# Designing a minibinder against a PemK/MazF family toxin

The target, a type II toxin-antitoxin system PemK/MazF family toxin from the PVC group: MPRANPGEVWIVDLGLAAKVRPCLILGDYPKDDELALVIIVPHTTAVRNNRWEVSIPKTFLKTGVFHLQQLQAVPVVRLQRRIGELTEEELRLVRSKLSELLHLAPPAT

The starting design, a 66-residue minibinder: SEEELRRFKRALRKAYAFKRVMLAGGNPSQEAWKEDDRAKEIIEAFWAKYGARLGLTLEEFVALFQ

The site combines strand residues of the target, including Ile11, Asp13, Lys19 to Pro22, Thr44, Gln80 and Arg81, with loops carrying Leu16 to Ala18, Thr45, Ala46, Arg48, Lys62 and Thr63. The binder starts out meeting it with its first two helices and the loop between them.

All structures and outcomes here are computed, from predicted complexes scored at the interface, and none is measured. Each variant carries one or two swaps and is compared with the parent, the best design up to that point.

## The second helix and its neighbors

What happens on changing the binder's aspartate 37 to glutamate? The aspartate forms a salt bridge with the target's Arg21, hydrogen bonds to Thr45 and the Ala46 backbone, and rests against Ala46. The variant scores level with the parent, which stays. Glu37 keeps the salt bridge and the Ala46 packing but hydrogen bonds to the target's Thr44 instead, suggesting that either acid length fits.

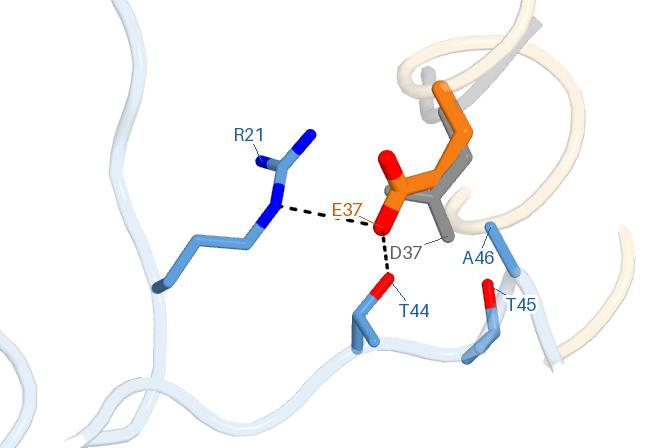
Aspartate 37 to glutamate beside the target's Arg21, Thr44, Thr45 and Ala46, with the old side chain gray, the new one orange and target residues blue. The close-ups each come from a single predicted structure, whose polar contacts are dashed; only those that persist from model to model count as bonds in the text.

The binder's Gln30 lies against the target's Thr63 and hydrogen bonds to its backbone. How does glutamine 30 to asparagine fare? The calculation disfavors it, and no reliable pose emerges. Asparagine keeps the amide but is one carbon shorter, so it may fall short of that backbone.

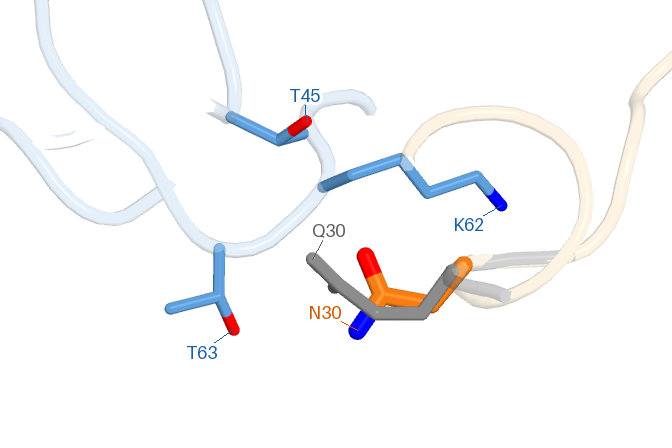
Glutamine 30 to asparagine, with the target's Thr45, Lys62 and Thr63.

Suppose the same swap, which alters the contact with the target's Thr63, comes with lysine 19 to methionine? This binder lysine pairs with the target's Asp13 and leans on Ala18 and Val20. The variant scores far below the parent, and its placement is uncertain. Methionine cannot form the salt bridge, which plausibly adds to the cost of Asn30, though it is never tried alone.

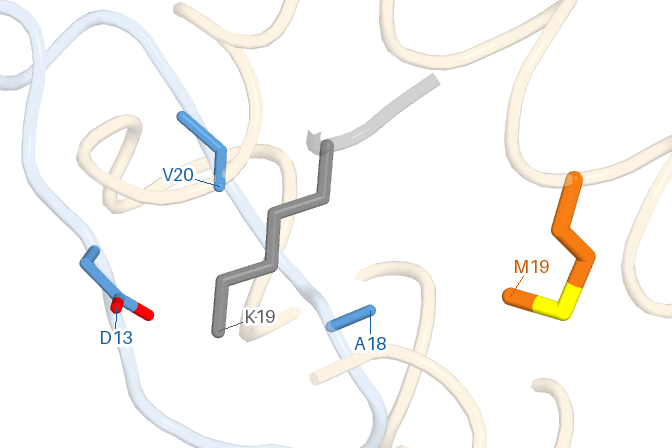
Lysine 19 to methionine, overlaid on the parent's pose, with the target's Asp13, Ala18 and Val20.

The binder's Trp33 sits against the target's Arg21, Pro22, Thr45 and Lys62. What does tryptophan 33 to tyrosine do? The modelled interaction gets stronger, and this variant becomes the parent. Tyr33 keeps those partners except Pro22, while the binder's Leu23 picks up the target's Val20. The smaller ring may let the neighboring helix settle closer.

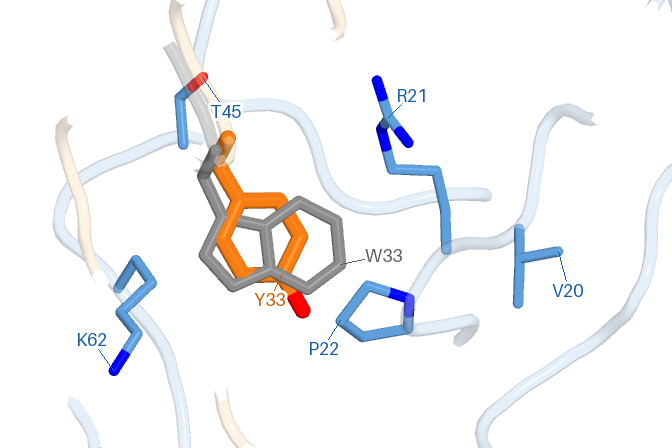
Tryptophan 33 to tyrosine among the target's Val20, Arg21, Pro22, Thr45 and Lys62.

What about aspartate 37 to alanine together with isoleucine 43 to arginine? In this parent, Asp37 bonds with the target's Arg21 and Thr45, while the binder's Ile43 only grazes Ala17. The pair is predicted to weaken binding greatly and yields no dependable pose. Removing an acid and adding a base near a positive patch is a likely cause, but the two effects cannot be separated.

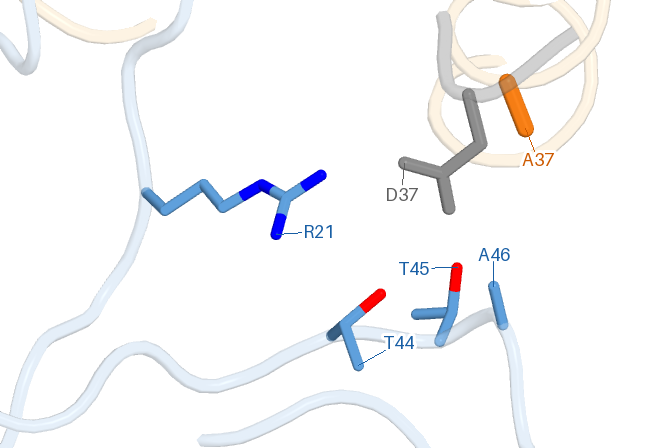
Aspartate 37 to alanine, with the target's Arg21, Thr44, Thr45 and Ala46.

## Around the binder's connecting loop

The binder's Met22 nestles against the target's Ile11 and Val20 and makes a backbone hydrogen bond to Arg81, which the binder's Gly25 just brushes. How do methionine 22 to phenylalanine and glycine 25 to glutamine fare together? They are strongly disfavored, and the model cannot place the binder with confidence. A rigid ring may crowd the patch, or the loop may need glycine's flexibility.

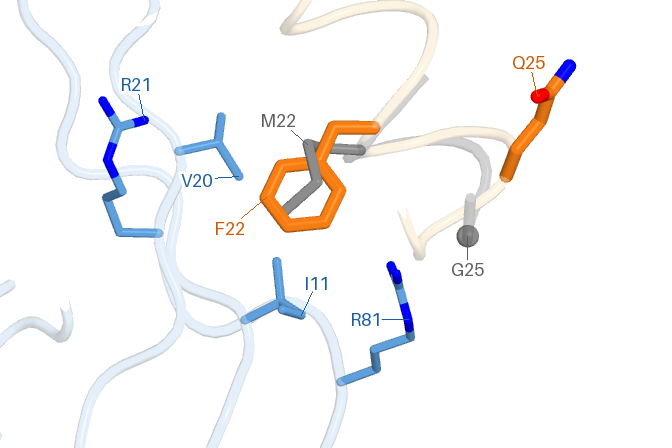
Methionine 22 to phenylalanine and glycine 25 to glutamine, with the target's Ile11, Val20, Arg21 and Arg81.

What follows from glutamine 30 to glutamate, at the binder's hydrogen bond to the target's Thr63 backbone? The result is inferior by the score. Glu30 leaves Thr63 and lies against the target's Lys62, and the binder's Leu58 gains contact with Leu16. Glutamate has glutamine's length but cannot donate a hydrogen bond, which may be what that backbone needs.

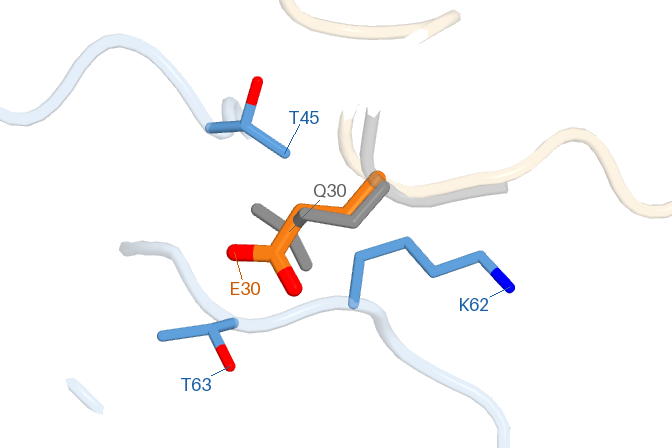
Glutamine 30 to glutamate near the target's Thr45, Lys62 and Thr63.

And glutamine 30 to lysine, at the same contact with the target's Thr63? The modelled interaction gets much weaker, with no trustworthy pose. Lysine can donate hydrogen bonds, but it is longer and brings positive charge near the target's Lys62. The swaps here together suggest that both glutamine's reach and its neutral amide matter.

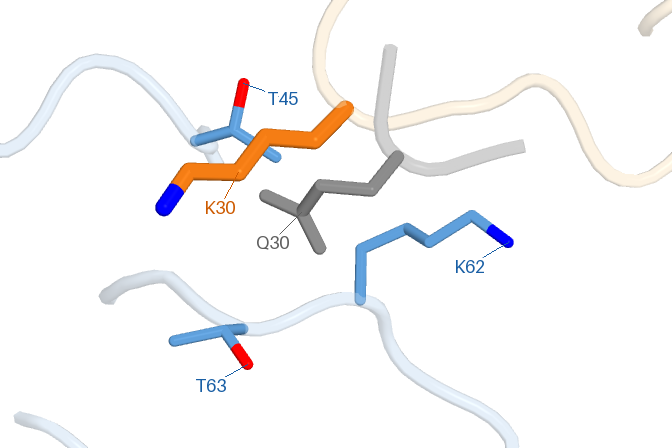
Glutamine 30 to lysine near the target's Thr45, Lys62 and Thr63.

In the binder's loop, Gly25 and Ser29 make only glancing contact with the target's Arg81 and Lys62, respectively. What comes of glycine 25 to aspartate with serine 29 to glutamine? The variant falls far below the parent and has no clear placement. Such light contacts do not explain the drop. Either swap might disturb the turn or the start of the second helix.

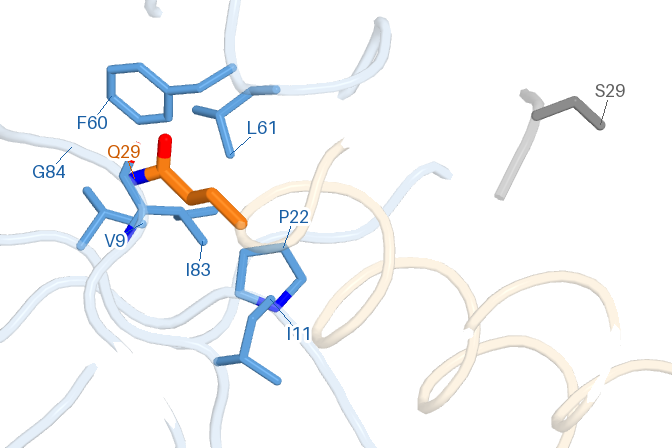
Serine 29 to glutamine, overlaid on the parent's pose, with target residues including Pro22, Phe60 and Leu61.

How does the binder respond to methionine 22 to asparagine plus glutamate 59 to leucine? Met22 covers the target's Ile11 and Val20, and Glu59, on the third helix, rests on Leu16. Predicted binding weakens sharply, and no convincing pose is found. A short polar amide probably suits the nonpolar patch poorly, although Leu59 may share the blame.

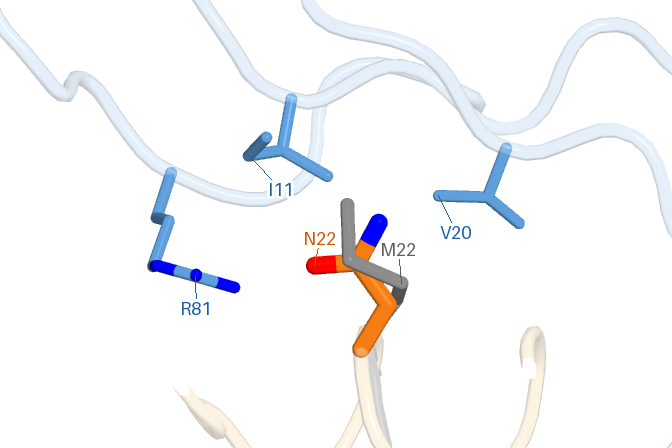
Methionine 22 to asparagine, with the target's Ile11, Val20 and Arg81.

## Facing the target's loops

The binder's Asp37 engages the target's Arg21 and Thr45, while its Lys40 lies along Ala17, Ala18 and Lys19, close to the like charge of Arg21. What do aspartate 37 to glutamate and lysine 40 to histidine do together? This variant is far superior by the score and becomes the parent.

Glu37 pairs with the target's Arg21, hydrogen bonds to Thr44 and touches Ala46, while His40 rests on Ala18 and Lys19. The binder's Glu41 and Glu44 gain salt bridges to the target's Arg48 and Lys19, respectively. Its Glu59 bonds to the Leu16 backbone, though its Tyr33 loses contact with Arg21. Largely neutral histidine may relieve charge repulsion. Still, His40 is never tried alone, and Glu37 made no difference only in an earlier parent, so the credit belongs to the pair.

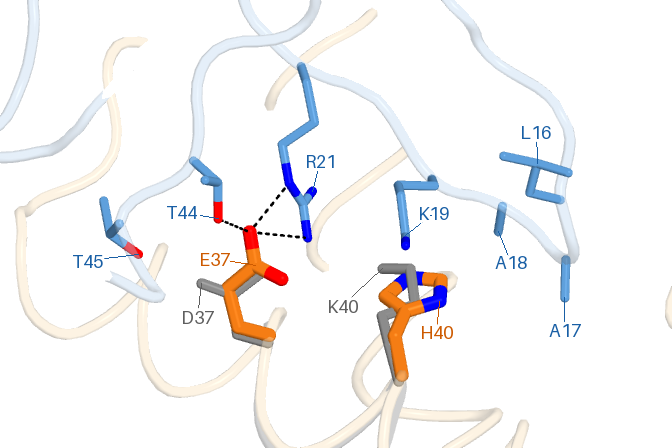
Lysine 40 to histidine and aspartate 37 to glutamate, with the target's Leu16 to Lys19, Arg21, Thr44 and Thr45.

The binder's Ser29 scarcely meets the target's Lys62. What does serine 29 to tryptophan bring? The calculation disfavors it heavily. Trp29 makes hardly any more contact, the binder's Asn27 loses its hydrogen bond to Lys62, and Glu37 comes away from Ala46. The binder's Tyr33 gains Arg21 contact and hydrogen bonds to the target's His43, but the bulky ring seems to unsettle the loop while adding little itself.

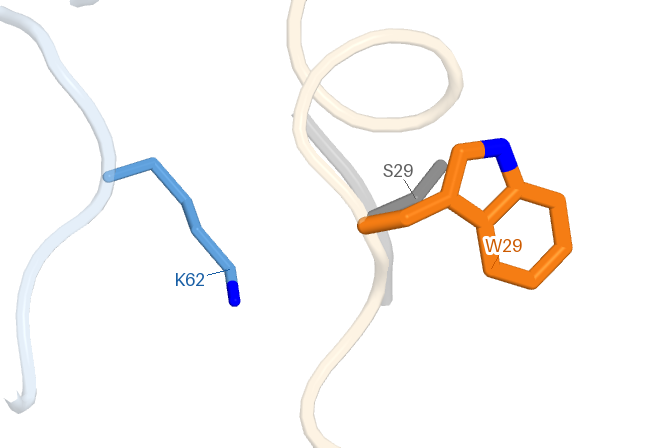
Serine 29 to tryptophan beside the target's Lys62.

On the third helix, the binder's Leu58 touches the target's Leu16 and Ala17. How does leucine 58 to phenylalanine compare? It scores below the parent. Phe58 keeps both partners, but the binder's Glu44 loses its salt bridge to the target's Lys19, and Glu59 its bond to the Leu16 backbone. The larger ring may shift this edge of the interface, and gains elsewhere, including a bridge from Glu37 to that lysine, apparently do not compensate.

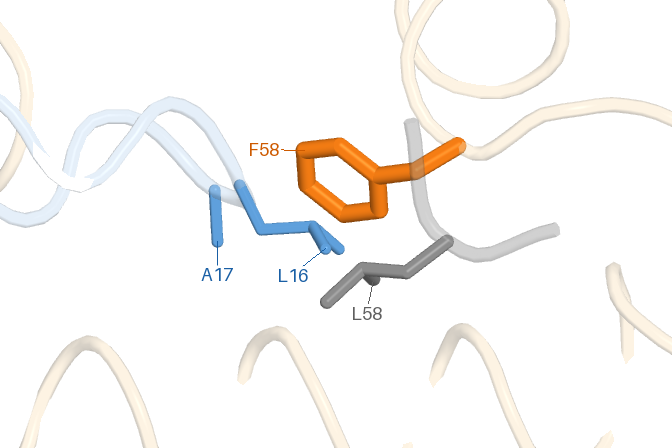
Leucine 58 to phenylalanine against the target's Leu16 and Ala17.

## Across the target's strands

What happens with methionine 22 to valine, where the binder covers the target's Ile11 and Val20 and its backbone bonds to Arg81? The modelled interaction is essentially unchanged, so the parent keeps Met22. Val22 preserves all these contacts, suggesting that a compact aliphatic side chain is enough.

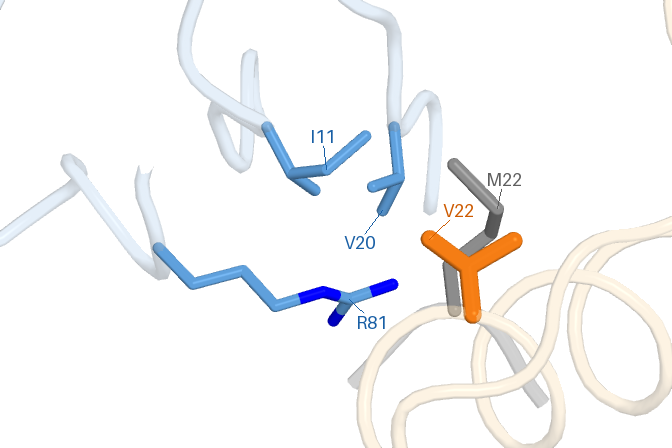
Methionine 22 to valine, with the target's Ile11, Val20 and Arg81.

The binder's Gly25 skims the target's Arg81, and its Glu37 engages Arg21, Thr44 and Ala46. What is the effect of glycine 25 to glutamate with glutamate 37 to tyrosine? The pair is predicted to weaken binding. Glu25 lies against Arg81 without forming a salt bridge, and Tyr37 keeps only Ala46. The binder also loses its Leu23 contact with Val20 and its Glu41 bridge to Arg48. The missing acid at 37 is a plausible cause, though not an isolated one.

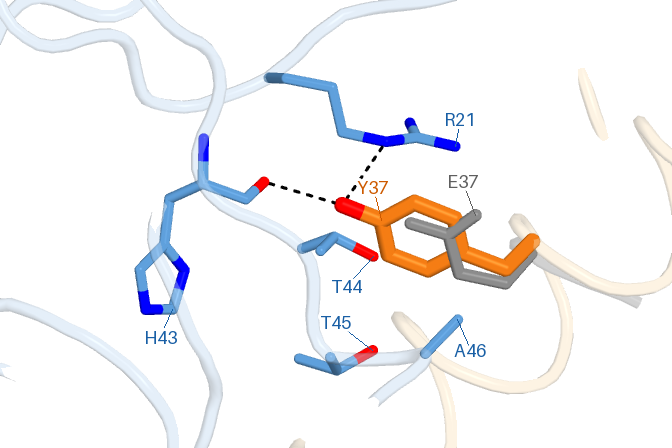
Glutamate 37 to tyrosine, with the target's Arg21 and His43 to Ala46.

The binder's Glu44 forms a salt bridge with the target's Lys19. What does reversing the charge, glutamate 44 to lysine, do? The variant scores about the same, and the parent is retained. Lys44 has no lasting target contact and the binder's Glu59 loses its backbone bond, but Glu37 now pairs with that target lysine, perhaps making up the difference.

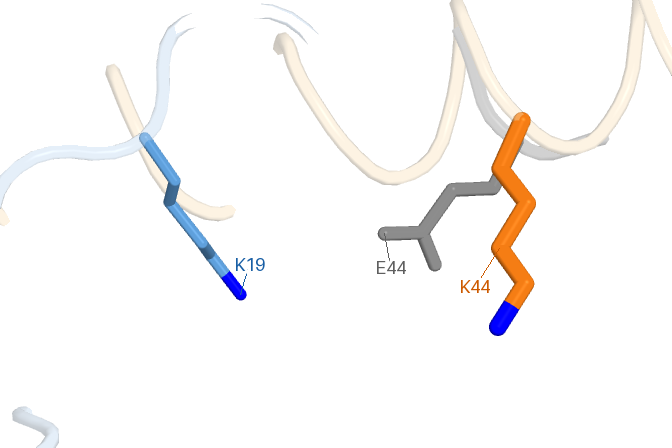
Glutamate 44 to lysine near the target's Lys19.

What about phenylalanine 18 to glutamate combined with glutamate 37 to lysine? The binder's Phe18 lightly touches the target's Val20 and Arg21, while Glu37 bonds with Arg21 and Thr44. The modelled interaction gets far weaker, and the binder shifts position. Glu18 reaches the target's Pro75 and pairs with Arg78, Lys37 finds no stable partner, and the binder's hold on Ile11 and Arg81 loosens. Repulsion from Arg21 could drive the move, as could replacing a nonpolar ring with a charge.

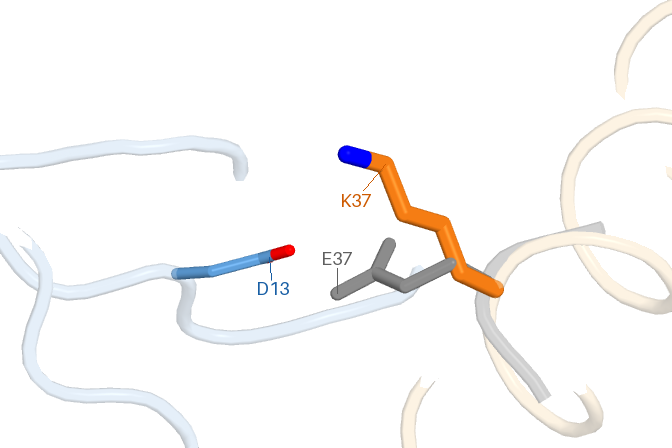
Glutamate 37 to lysine, with the parent overlaid on the variant's pose and the target's Asp13 drawn.

How does methionine 22 to tyrosine fare, at the binder's contact with the target's Ile11, Val20 and Arg81? It is far inferior by the score. Tyr22 keeps these contacts and adds the target's Pro22, and the binder's Tyr33 bonds to His43. However, the binder's His40, Glu41 and Leu58 lose Ala18, Arg48 and Ala17, respectively. The ring may tilt the binder, gaining contact locally at the expense of more distant ones.

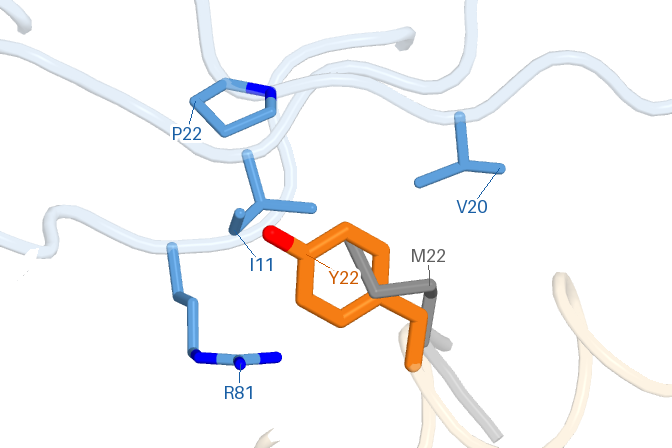
Methionine 22 to tyrosine, with the target's Ile11, Val20, Pro22 and Arg81.

## What the target asks of a binder

The best design overall carries tryptophan 33 to tyrosine, aspartate 37 to glutamate and lysine 40 to histidine. It scores far above the start, with a confidently predicted interface.

Its sequence: SEEELRRFKRALRKAYAFKRVMLAGGNPSQEAYKEDERAHEIIEAFWAKYGARLGLTLEEFVALFQ

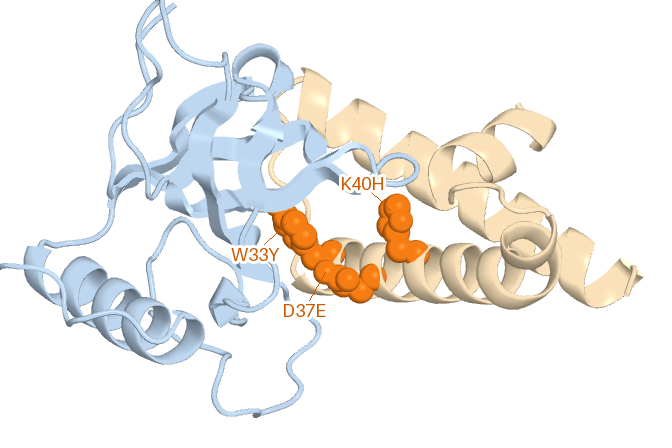
The final complex, with the target pale blue, the binder pale orange and side chains that differ from the start as orange spheres.

The predictions favor a second helix that offers acids to the target's basic face. The binder's Asp36 and Glu37 meet Arg21, and Glu41 meets Arg48, while the bridge from Glu44 appears dispensable. Every variant lacking an acid at 37 scores lower, though each carries a second swap. Histidine at 40, paired with Glu37, is preferred to lysine paired with Asp37. On the same helix, the calculation favors tyrosine over tryptophan at 33, and glutamine at 30 for the target's Thr63 backbone.

Elsewhere, the predictions favor modest aliphatic side chains: methionine or valine at 22 over the target's Ile11 and Val20, and leucine at 58 against Leu16 and Ala17. The best design also keeps the binder's Lys19 opposite Asp13, and Gly25 and Ser29 in the loop that bonds to Arg81 and Lys62. The changes to avoid, by these predictions, are aromatic rings at 22, 29 or 58, a shorter or charged residue at 30, and added positive charge facing the target's Arg21.